# Designing a minibinder against a DUF4296 domain-containing protein

The target is a DUF4296 domain-containing protein from Fodinibius.

Target sequence: MFKNIFLLLLLLSFVGCNDEEKPENLIPEEKYTPMLVEMQLLKSYSENSKVDTTTVDSLTSEVFKKYEVTQNQFHKSHTYYQQFPAEQKKRVEQAIEKLKMELVTKNDSTSTPSPDEKPAPTKQ

Starting binder sequence: QPPPLNLGPNVKNPEDKKIAVEAQIELIKAMAEVYEKLGSKEAIELAKMLYKSLEKFVKEQLQ

In silico complex, binder last:
Amino acid sequence: MFKNIFLLLLLLSFVGCNDEEKPENLIPEEKYTPMLVEMQLLKSYSENSKVDTTTVDSLTSEVFKKYEVTQNQFHKSHTYYQQFPAEQKKRVEQAIEKLKMELVTKNDSTSTPSPDEKPAPTKQ
Amino acid sequence: QPPPLNLGPNVKNPEDKKIAVEAQIELIKAMAEVYEKLGSKEAIELAKMLYKSLEKFVKEQLQ
Repeated sequence: MFKNIFLLLLLLSFVGCNDEEKPENLIPEEKYTPMLVEMQLLKSYSENSKVDTTTVDSLTSEVFKKYEVTQNQFHKSHTYYQQFPAEQKKRVEQAIEKLKMELVTKNDSTSTPSPDEKPAPTKQ
Repeated sequence: QPPPLNLGPNVKNPEDKKIAVEAQIELIKAMAEVYEKLGSKEAIELAKMLYKSLEKFVKEQLQ
């Protein structure tokens, strides 16, 4: 009985053998999904602002530092995950729900006027 | 050197590509709506950039 469980665990060790272009350091879904959101924001910023490439590179580096992954790691992970569009759609849906939940949470935190938030007058 | 910010779908199967395109549209749209509702000057600027990226993405998929 326990022998069969150990054999099953050994078989799970072989599950990492994919015939697709799986990256060496695939970013786990839990980390990749919020990164996808931040990378989309950076893409939109770089495409639609007149900032120089040095500024975009600096912001991009901060995202990679925050998640403790490399640019190459993200690129390869994104390419891999996109080969499964139905699963990628589910990740996107999860990311959207998390964004909406964070908005509600932040509005609760910021809905109370801070007495020390802006010592300067709020009038024009 | 193109930036590694290419988030577009890389899928050849037409049904799978449609799923990926729709998911990308929903993500960009939801992000823009969230920043719009935050309402700060910076958030509204980001929302505008996200709506512009959405328009570009949709046009690219129709061509």

Every structure and every outcome described here is computed; none has been measured.

## The middle of helix 1 and the N-terminal loop

What happens when the starting design, the first parent sequence, takes p.Val34Thr in helix 1 and p.Ser53Arg in helix 2?

Result: The pair is predicted to be harmless, leaving binding about where it was, and the parent sequence stays. Binder Val34 rests against target Leu99, while Thr34 makes only loose contact there and at Leu103. Binder Ser53 hydrogen-bonds to target Ser44, Glu47 and Asn48; Arg53 bonds to Gln40 and Ser44 instead and lies along Lys43. One set of polar contacts probably stands in for the other.

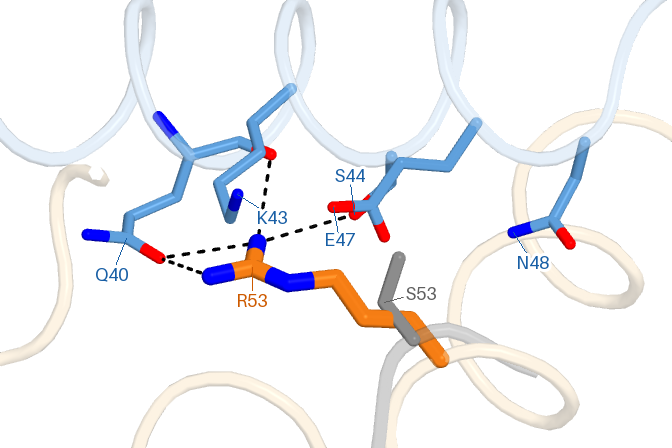
Close-up of p.Ser53Arg, with the old side chain in gray, the new one in orange and target residues Gln40, Lys43, Ser44, Glu47 and Asn48 in blue. Here and below, any dashes link polar atoms that lie close in one sampled model; the description keeps to bonds found in a majority of the models.

Can the binder's loop and helix 1 take p.Leu7Met together with p.Gln24His?

Result: Yes, this variant is predicted to be helpful, and both swaps carry forward into a new parent sequence. Met7 keeps Leu7's contacts with target Met39, Gln40, Lys43 and Phe74 and adds Leu36, but its backbone keeps only one of two hydrogen bonds, the one to His78. His24 loses Gln24's steady hydrogen bond to target Gln40. Nearby, the backbone of binder Asn10 gains bonds to target Gln82 and Gln83. These mixed changes do not show which swap helps.

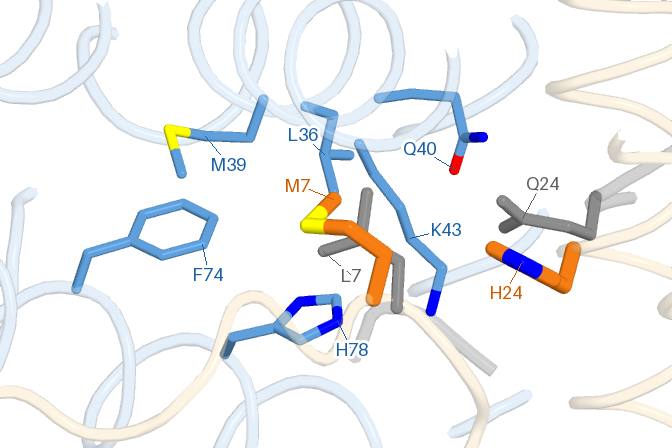
Close-up of p.Leu7Met and p.Gln24His, with target residues Leu36, Met39, Gln40, Lys43, Phe74 and His78.

## Helix 1 on the hydrophobic strip, helix 2 beside Asn48

What if two nonpolar positions of helix 1 turn polar, through p.Ala23Gln and p.Val34Lys?

Result: The combination is predicted to be strongly harmful, so neither swap is kept. Gln23 gains contacts, touching target Lys89 and Val92 and hydrogen-bonding to the backbone of Pro85. Lys34 still reaches target Leu99 and now Leu103, where Val34 touched Leu99 and Lys100. Even so, the whole binder shifts, and helix 2 loses contacts with target Asn48. A likely reason is Lys34's positive charge, set among leucines and near target Lys100, though Gln23 is not ruled out.

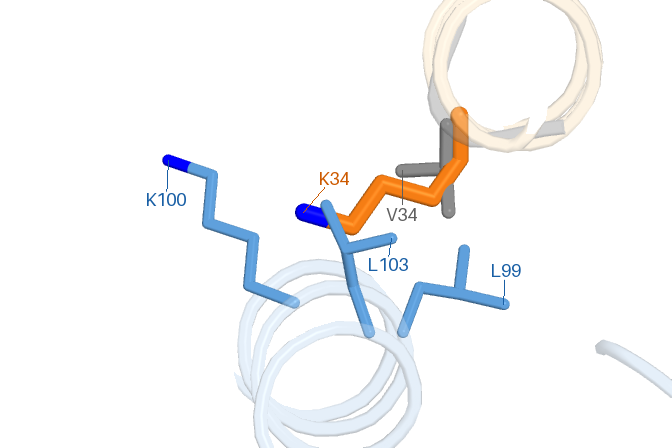
Close-up of p.Val34Lys, with target residues Leu99, Lys100 and Leu103.

Does helix 2 accept p.Glu42Asp and p.Met49Glu?

Result: Not according to the model, which predicts a strongly harmful effect; the parent sequence is unchanged. Residue 42 has no steady target contact before or after. Met49 sits against target Ser44, Tyr45 and Asn48, with a backbone hydrogen bond to Asn48. Glu49 gives up Tyr45 and bonds to Asn48 through its side chain instead. The new negative charge probably suits this spot poorly, since target Glu47 is close by.

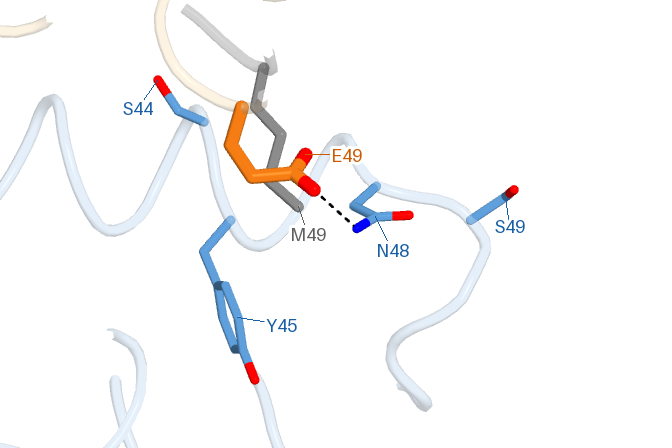
Close-up of p.Met49Glu, with target residues Ser44, Tyr45, Asn48 and Ser49.

How does the binder fare with four swaps at once: p.Lys12Phe in the loop, and p.Glu26Gln, p.Leu27Asp and p.Val34Ala in helix 1?

Result: Together they are predicted to be strongly harmful, and none is kept. In the parent sequence, the backbone of Lys12 bonds to target Gln83, Glu26 lies near the like-charged target Glu93, Leu27 covers Gln40 and Val92, and Val34 covers Leu99 and Lys100. The variant has no reliable predicted placement, so its new contacts cannot be read. Asp27, a charge where a leucine met target Val92, is a plausible culprit, but the four are not separated.

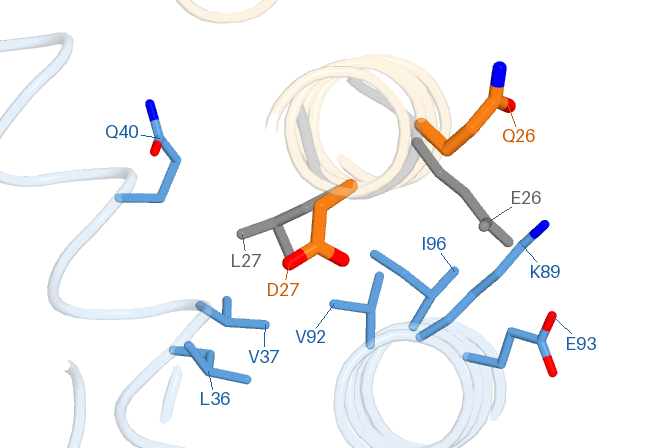
Close-up of p.Leu27Asp and p.Glu26Gln, with the variant laid onto the earlier design's pose and target residues Leu36, Val37, Gln40, Lys89, Val92, Glu93 and Ile96.

## The loop pocket, the Leu41 patch and the Pro85 ledge

What follows if p.Met7Leu restores the starting loop residue while p.Tyr35Ala trims helix 1?

Result: This variant is predicted to be harmful, and the parent sequence keeps Met7 and Tyr35. Leu7 trades target Leu36 for His78 and otherwise holds Met7's contacts, including the backbone bond to His78. Tyr35 lies against target Leu41, and Ala35 reaches nothing steadily. Losing that large aromatic side chain is the likelier cause, though the pair was tried only together.

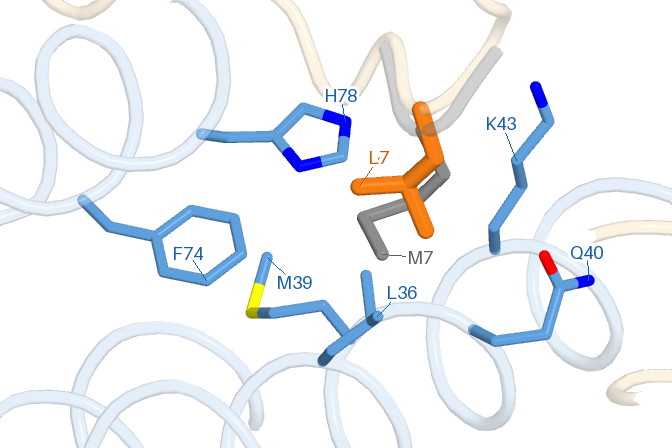
Close-up of p.Met7Leu, with target residues Leu36, Met39, Gln40, Lys43, Phe74 and His78.

Can nonpolar residues be exchanged for one another, with p.Pro2Ala in the loop, p.Ala30Met and p.Met31Ile in helix 1, and p.Leu46Phe in helix 2?

Result: Binding is predicted to be much the same, so the set is harmless and is not adopted. Met30 stays on target Ile96, and Ile31 keeps Val37, Gln40 and Leu41. Ala2 loses Pro2's contact with target Gln71, while Phe46 moves from a loose touch on Leu41 to one on Tyr45. Helix 1 probably tolerates its two swaps because both keep a nonpolar surface on the same neighbors.

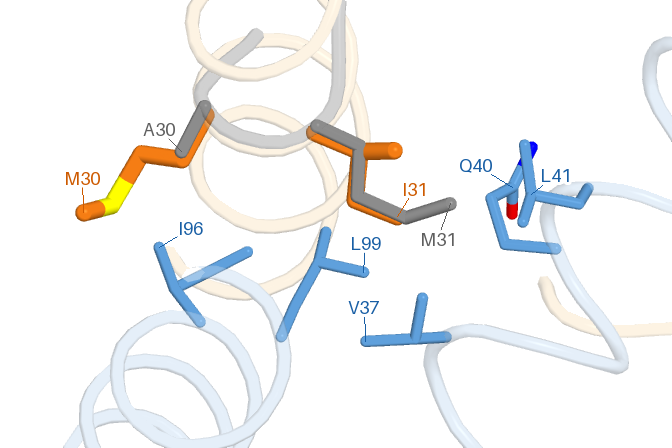
Close-up of p.Met31Ile and p.Ala30Met, with target residues Val37, Gln40, Leu41, Ile96 and Leu99.

What do p.Met7Leu, p.Gly8Ala and p.Asn10Thr in the loop do alongside p.Ala20Leu in helix 1?

Result: They are predicted to be helpful as a group, and all four carry forward, which returns position 7 to leucine. Leu7 keeps most of Met7's contacts, and Ala8 keeps the backbone bond to target Gln82. Thr10 adds a side-chain bond to Gln82 but loses the backbone bond to Gln83. Ala20 only grazes target Pro85, whereas Leu20 covers Gln82, Pro85 and Gln88. That larger nonpolar contact may account for much of the gain, but no single swap is isolated.

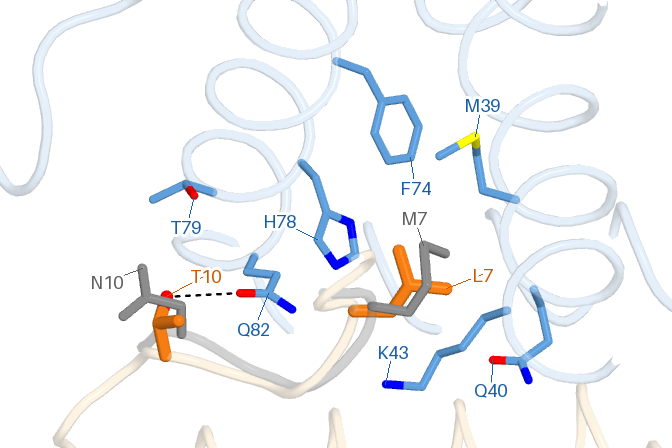
Close-up of p.Met7Leu and p.Asn10Thr, with target residues Met39, Gln40, Lys43, Phe74, His78, Thr79 and Gln82.

## Helix 2 along Leu41 to Asn48

Does a neutral polar residue suit position 49, tested as p.Met49Gln with p.Val21Ala in helix 1?

Result: The two swaps are predicted to be harmless, with no real gain, and the parent sequence stands. Gln49 keeps Met49's contacts with target Ser44, Tyr45 and Asn48 and the backbone bond to Asn48, losing only target Ser49. Residue 21 has no steady target contact either way. Unlike Glu49, Gln49 brings no charge near target Glu47, which may be why it is tolerated.

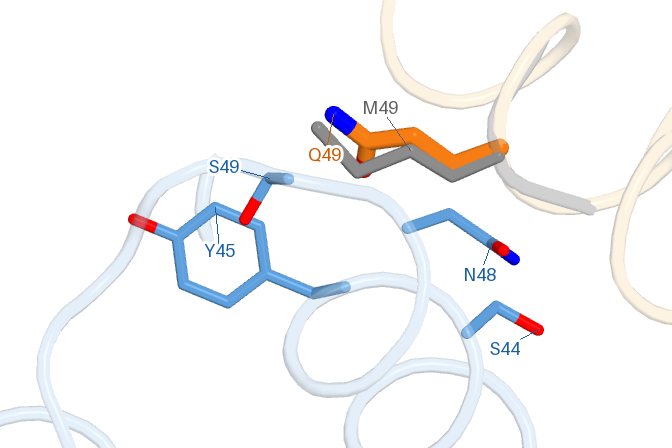
Close-up of p.Met49Gln, with target residues Ser44, Tyr45, Asn48 and Ser49.

What if p.Pro3Gly, p.Val11Ala and p.Leu50Ala shrink three side chains while p.Leu27Met reshapes a fourth?

Result: The net effect is predicted to be neutral, hence harmless, and nothing is carried forward. Ala11 loses target Gln82 and Gln83, and Ala50 loses Leu41 and keeps only a light touch on Ser44. Gly3, like Pro3, hardly meets the target. Met27 keeps Leu36 and adds Val37, Gln40 and Val92, a wider nonpolar contact that may offset the losses.

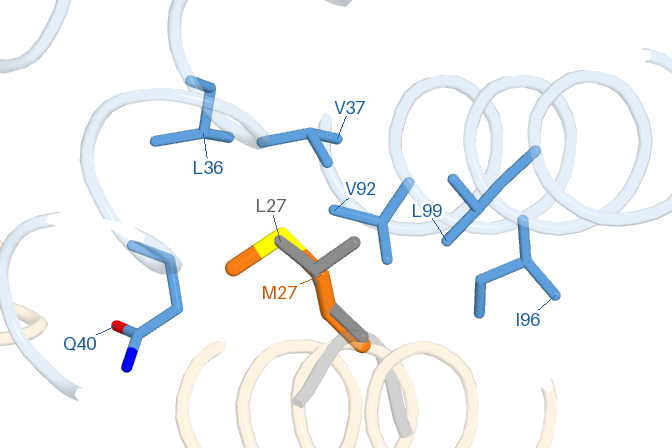
Close-up of p.Leu27Met, with target residues Leu36, Val37, Gln40, Val92, Ile96 and Leu99.

Can the two ends of the binder change together, with p.Pro2Leu in the loop and p.Lys56Glu in helix 2?

Result: Such a variant is predicted to be harmless, and the parent sequence remains. Leu2 settles on target Thr60, and its backbone bonds to Asp57. Glu56 gives up Lys56's salt bridge with target Glu47 and touches nothing steadily. The new contacts at Leu2 may balance that loss.

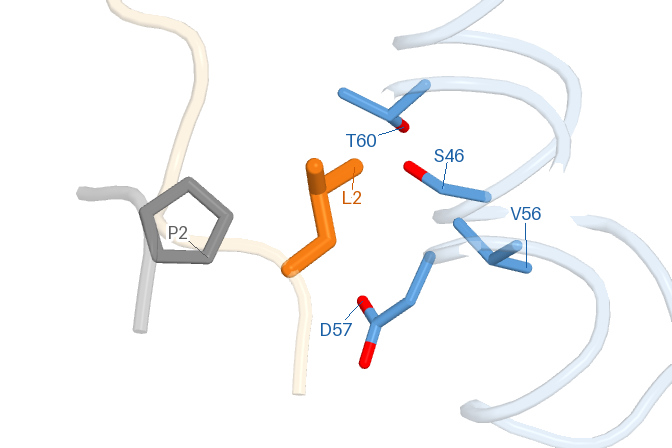
Close-up of p.Pro2Leu, with the old binder laid onto the new pose and target residues Ser46, Val56, Asp57 and Thr60.

Does the interface hold up under p.Leu20Ala in helix 1 and p.Leu50Glu in helix 2?

Result: The prediction is harmful, and both leucines stay. Ala20 falls back to light contact with target Gln82 and Pro85. Glu50 exchanges Leu50's contact with target Leu41 for hydrogen bonds to Gln40 and Ser44. Either the smaller residue 20 or the charge at 50 could be to blame.

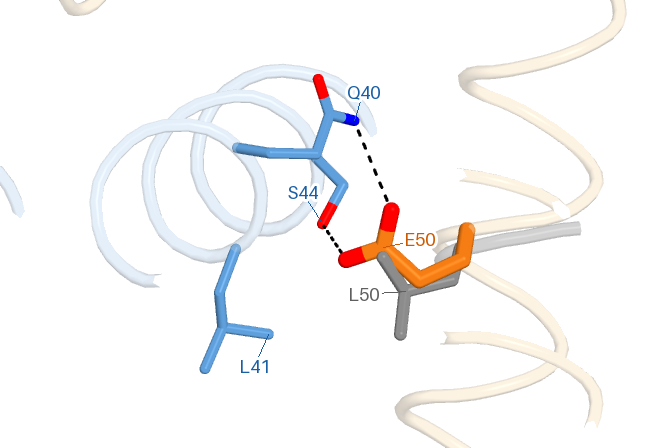
Close-up of p.Leu50Glu, with target residues Gln40, Leu41 and Ser44.

## The Leu103 end and the outer contacts

How do p.Asp16Ser, p.Ile28Thr and p.Leu38Asn in helix 1 combine with p.Lys52Tyr in helix 2?

Result: Strong harm is predicted, and the parent sequence keeps all four of its residues. Ser16 still meets target Pro85, but Thr28 only skims Gln40. Asn38 leaves Leu103 for a loose touch on Lys106, and Tyr52 moves from Asn48 to Glu47. Polar Asn38 is probably a poor partner for Leu103, although the other swaps may contribute.

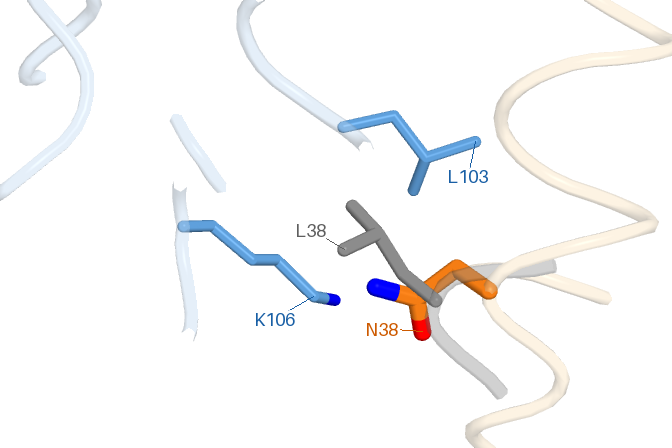
Close-up of p.Leu38Asn, with target residues Leu103 and Lys106.

Is a longer polar side chain acceptable in helix 2, as p.Ser53Gln, with p.Gln1His at the start of the loop?

Result: It is predicted to be harmless, with binding essentially level, and neither swap is adopted. Gln53 keeps Ser53's hydrogen bonds to target Glu47 and Asn48, loses the one to Ser44 and adds contact with Lys43. His1 drops a faint touch on Asp57. Position 53 probably copes because glutamine, like serine, is polar and uncharged.

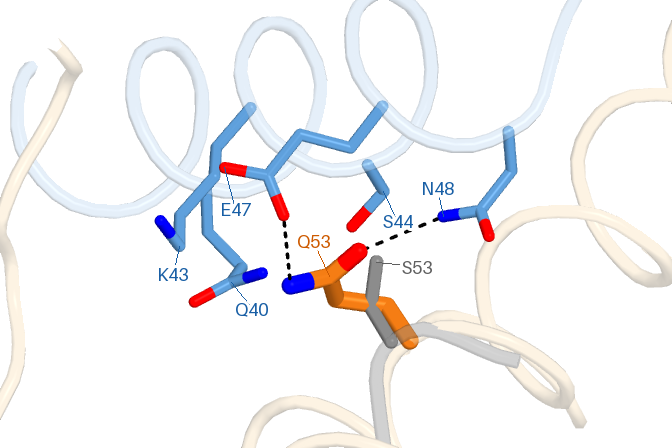
Close-up of p.Ser53Gln, with target residues Gln40, Lys43, Ser44, Glu47 and Asn48.

What do p.Pro9Gly in the loop and p.Leu50Lys in helix 2 do together?

Result: They are predicted to be strongly harmful, and the parent sequence is retained. Pro9 only brushes target Gln82, while Leu50 covers Leu41 and Ser44. The variant has no trustworthy predicted placement, so the new contacts are unknown. Lys50 would bring a positive charge to a nonpolar spot near target Lys43, a plausible reason, but Gly9 may share the blame.

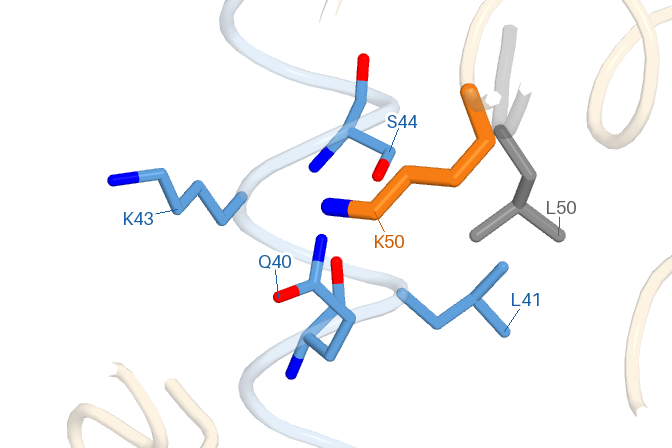
Close-up of p.Leu50Lys, with the variant laid onto the earlier design's pose and target residues Gln40, Leu41, Lys43 and Ser44.

What changes with p.Gln1Asn and p.Pro3Ser in the loop, plus p.Val21Ala and p.Leu38Ile in helix 1?

Result: Very little: the set is predicted to be harmless, and it is not carried forward. Ile38 keeps Leu38's contact with target Leu103, as expected for two nonpolar side chains of similar size. Residues 1, 3 and 21 have little or no target contact before or after.

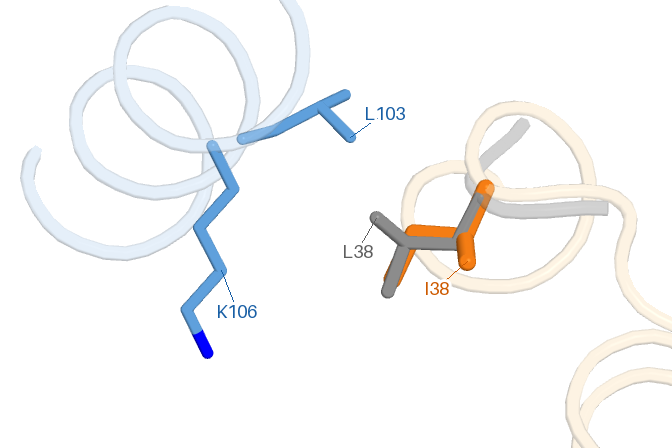
Close-up of p.Leu38Ile, with target residues Leu103 and Lys106.

And if p.Met49Gln is paired with p.Pro3Asp in the loop?

Result: This pair is predicted to be helpful, and both swaps carry forward. Gln49 again keeps target Ser44, Tyr45 and Asn48, and binder Lys56 trades its salt bridge with Glu47 for hydrogen bonds to Glu47's backbone and to Asn48. Asp3 has no steady target contact. The same changes around Gln49 appeared beside p.Val21Ala without a gain, so the contacts do not explain the improvement.

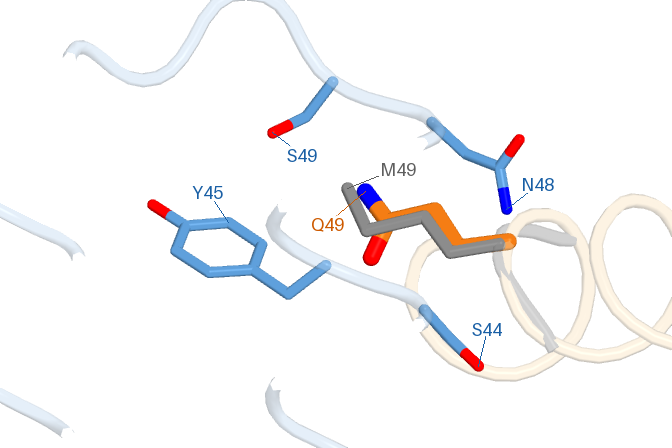
Close-up of p.Met49Gln, with target residues Ser44, Tyr45, Asn48 and Ser49.

## The whole interface

This variant is the best design overall, predicted to be far better than the starting one. It differs by p.Pro3Asp, p.Gly8Ala, p.Asn10Thr, p.Ala20Leu, p.Gln24His and p.Met49Gln.

Final binder sequence: QPDPLNLAPTVKNPEDKKILVEAHIELIKAMAEVYEKLGSKEAIELAKQLYKSLEKFVKEQLQ

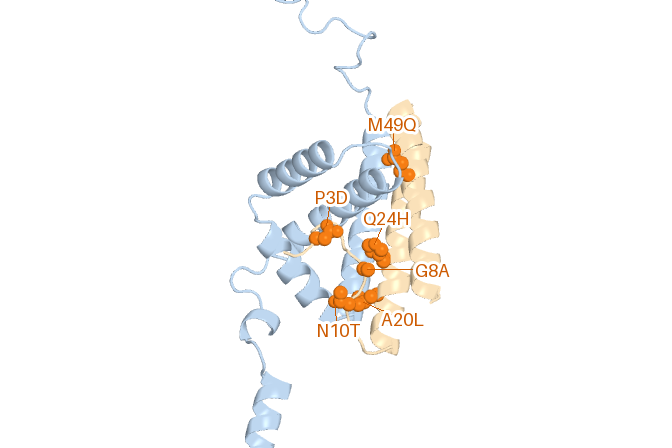
The whole final complex, with the target in pale blue, the binder in pale orange and the side chains that differ from the start as orange spheres.

What does this target want from a binder? The predictions favor a nonpolar face on helix 1. Leu27, Val34 and Leu38 meet target Leu36, Leu99 and Leu103; methionine at 27 and isoleucine at 38 pass without harm, while variants with Asp27, Lys34 or Asn38 fare far worse, always alongside other swaps. Threonine is tolerated at 34. Tyr35 on target Leu41 seems worth keeping, and Leu20 on the Pro85 ledge is favored, though neither was tested alone.

In the loop, leucine and methionine both serve at position 7, beside target Met39 and Phe74, and Thr10 bonds to Gln82.

On helix 2, the predictions favor an uncharged residue at 50, where leucine covers target Leu41; alanine passes in a mixed set, but both charged versions come with losses. Position 49 takes methionine or glutamine, while glutamate is best avoided near target Glu47. Position 53 is forgiving, accepting serine, glutamine or arginine near Ser44.

Above all, the predictions advise against placing charge where the binder meets the target's nonpolar residues.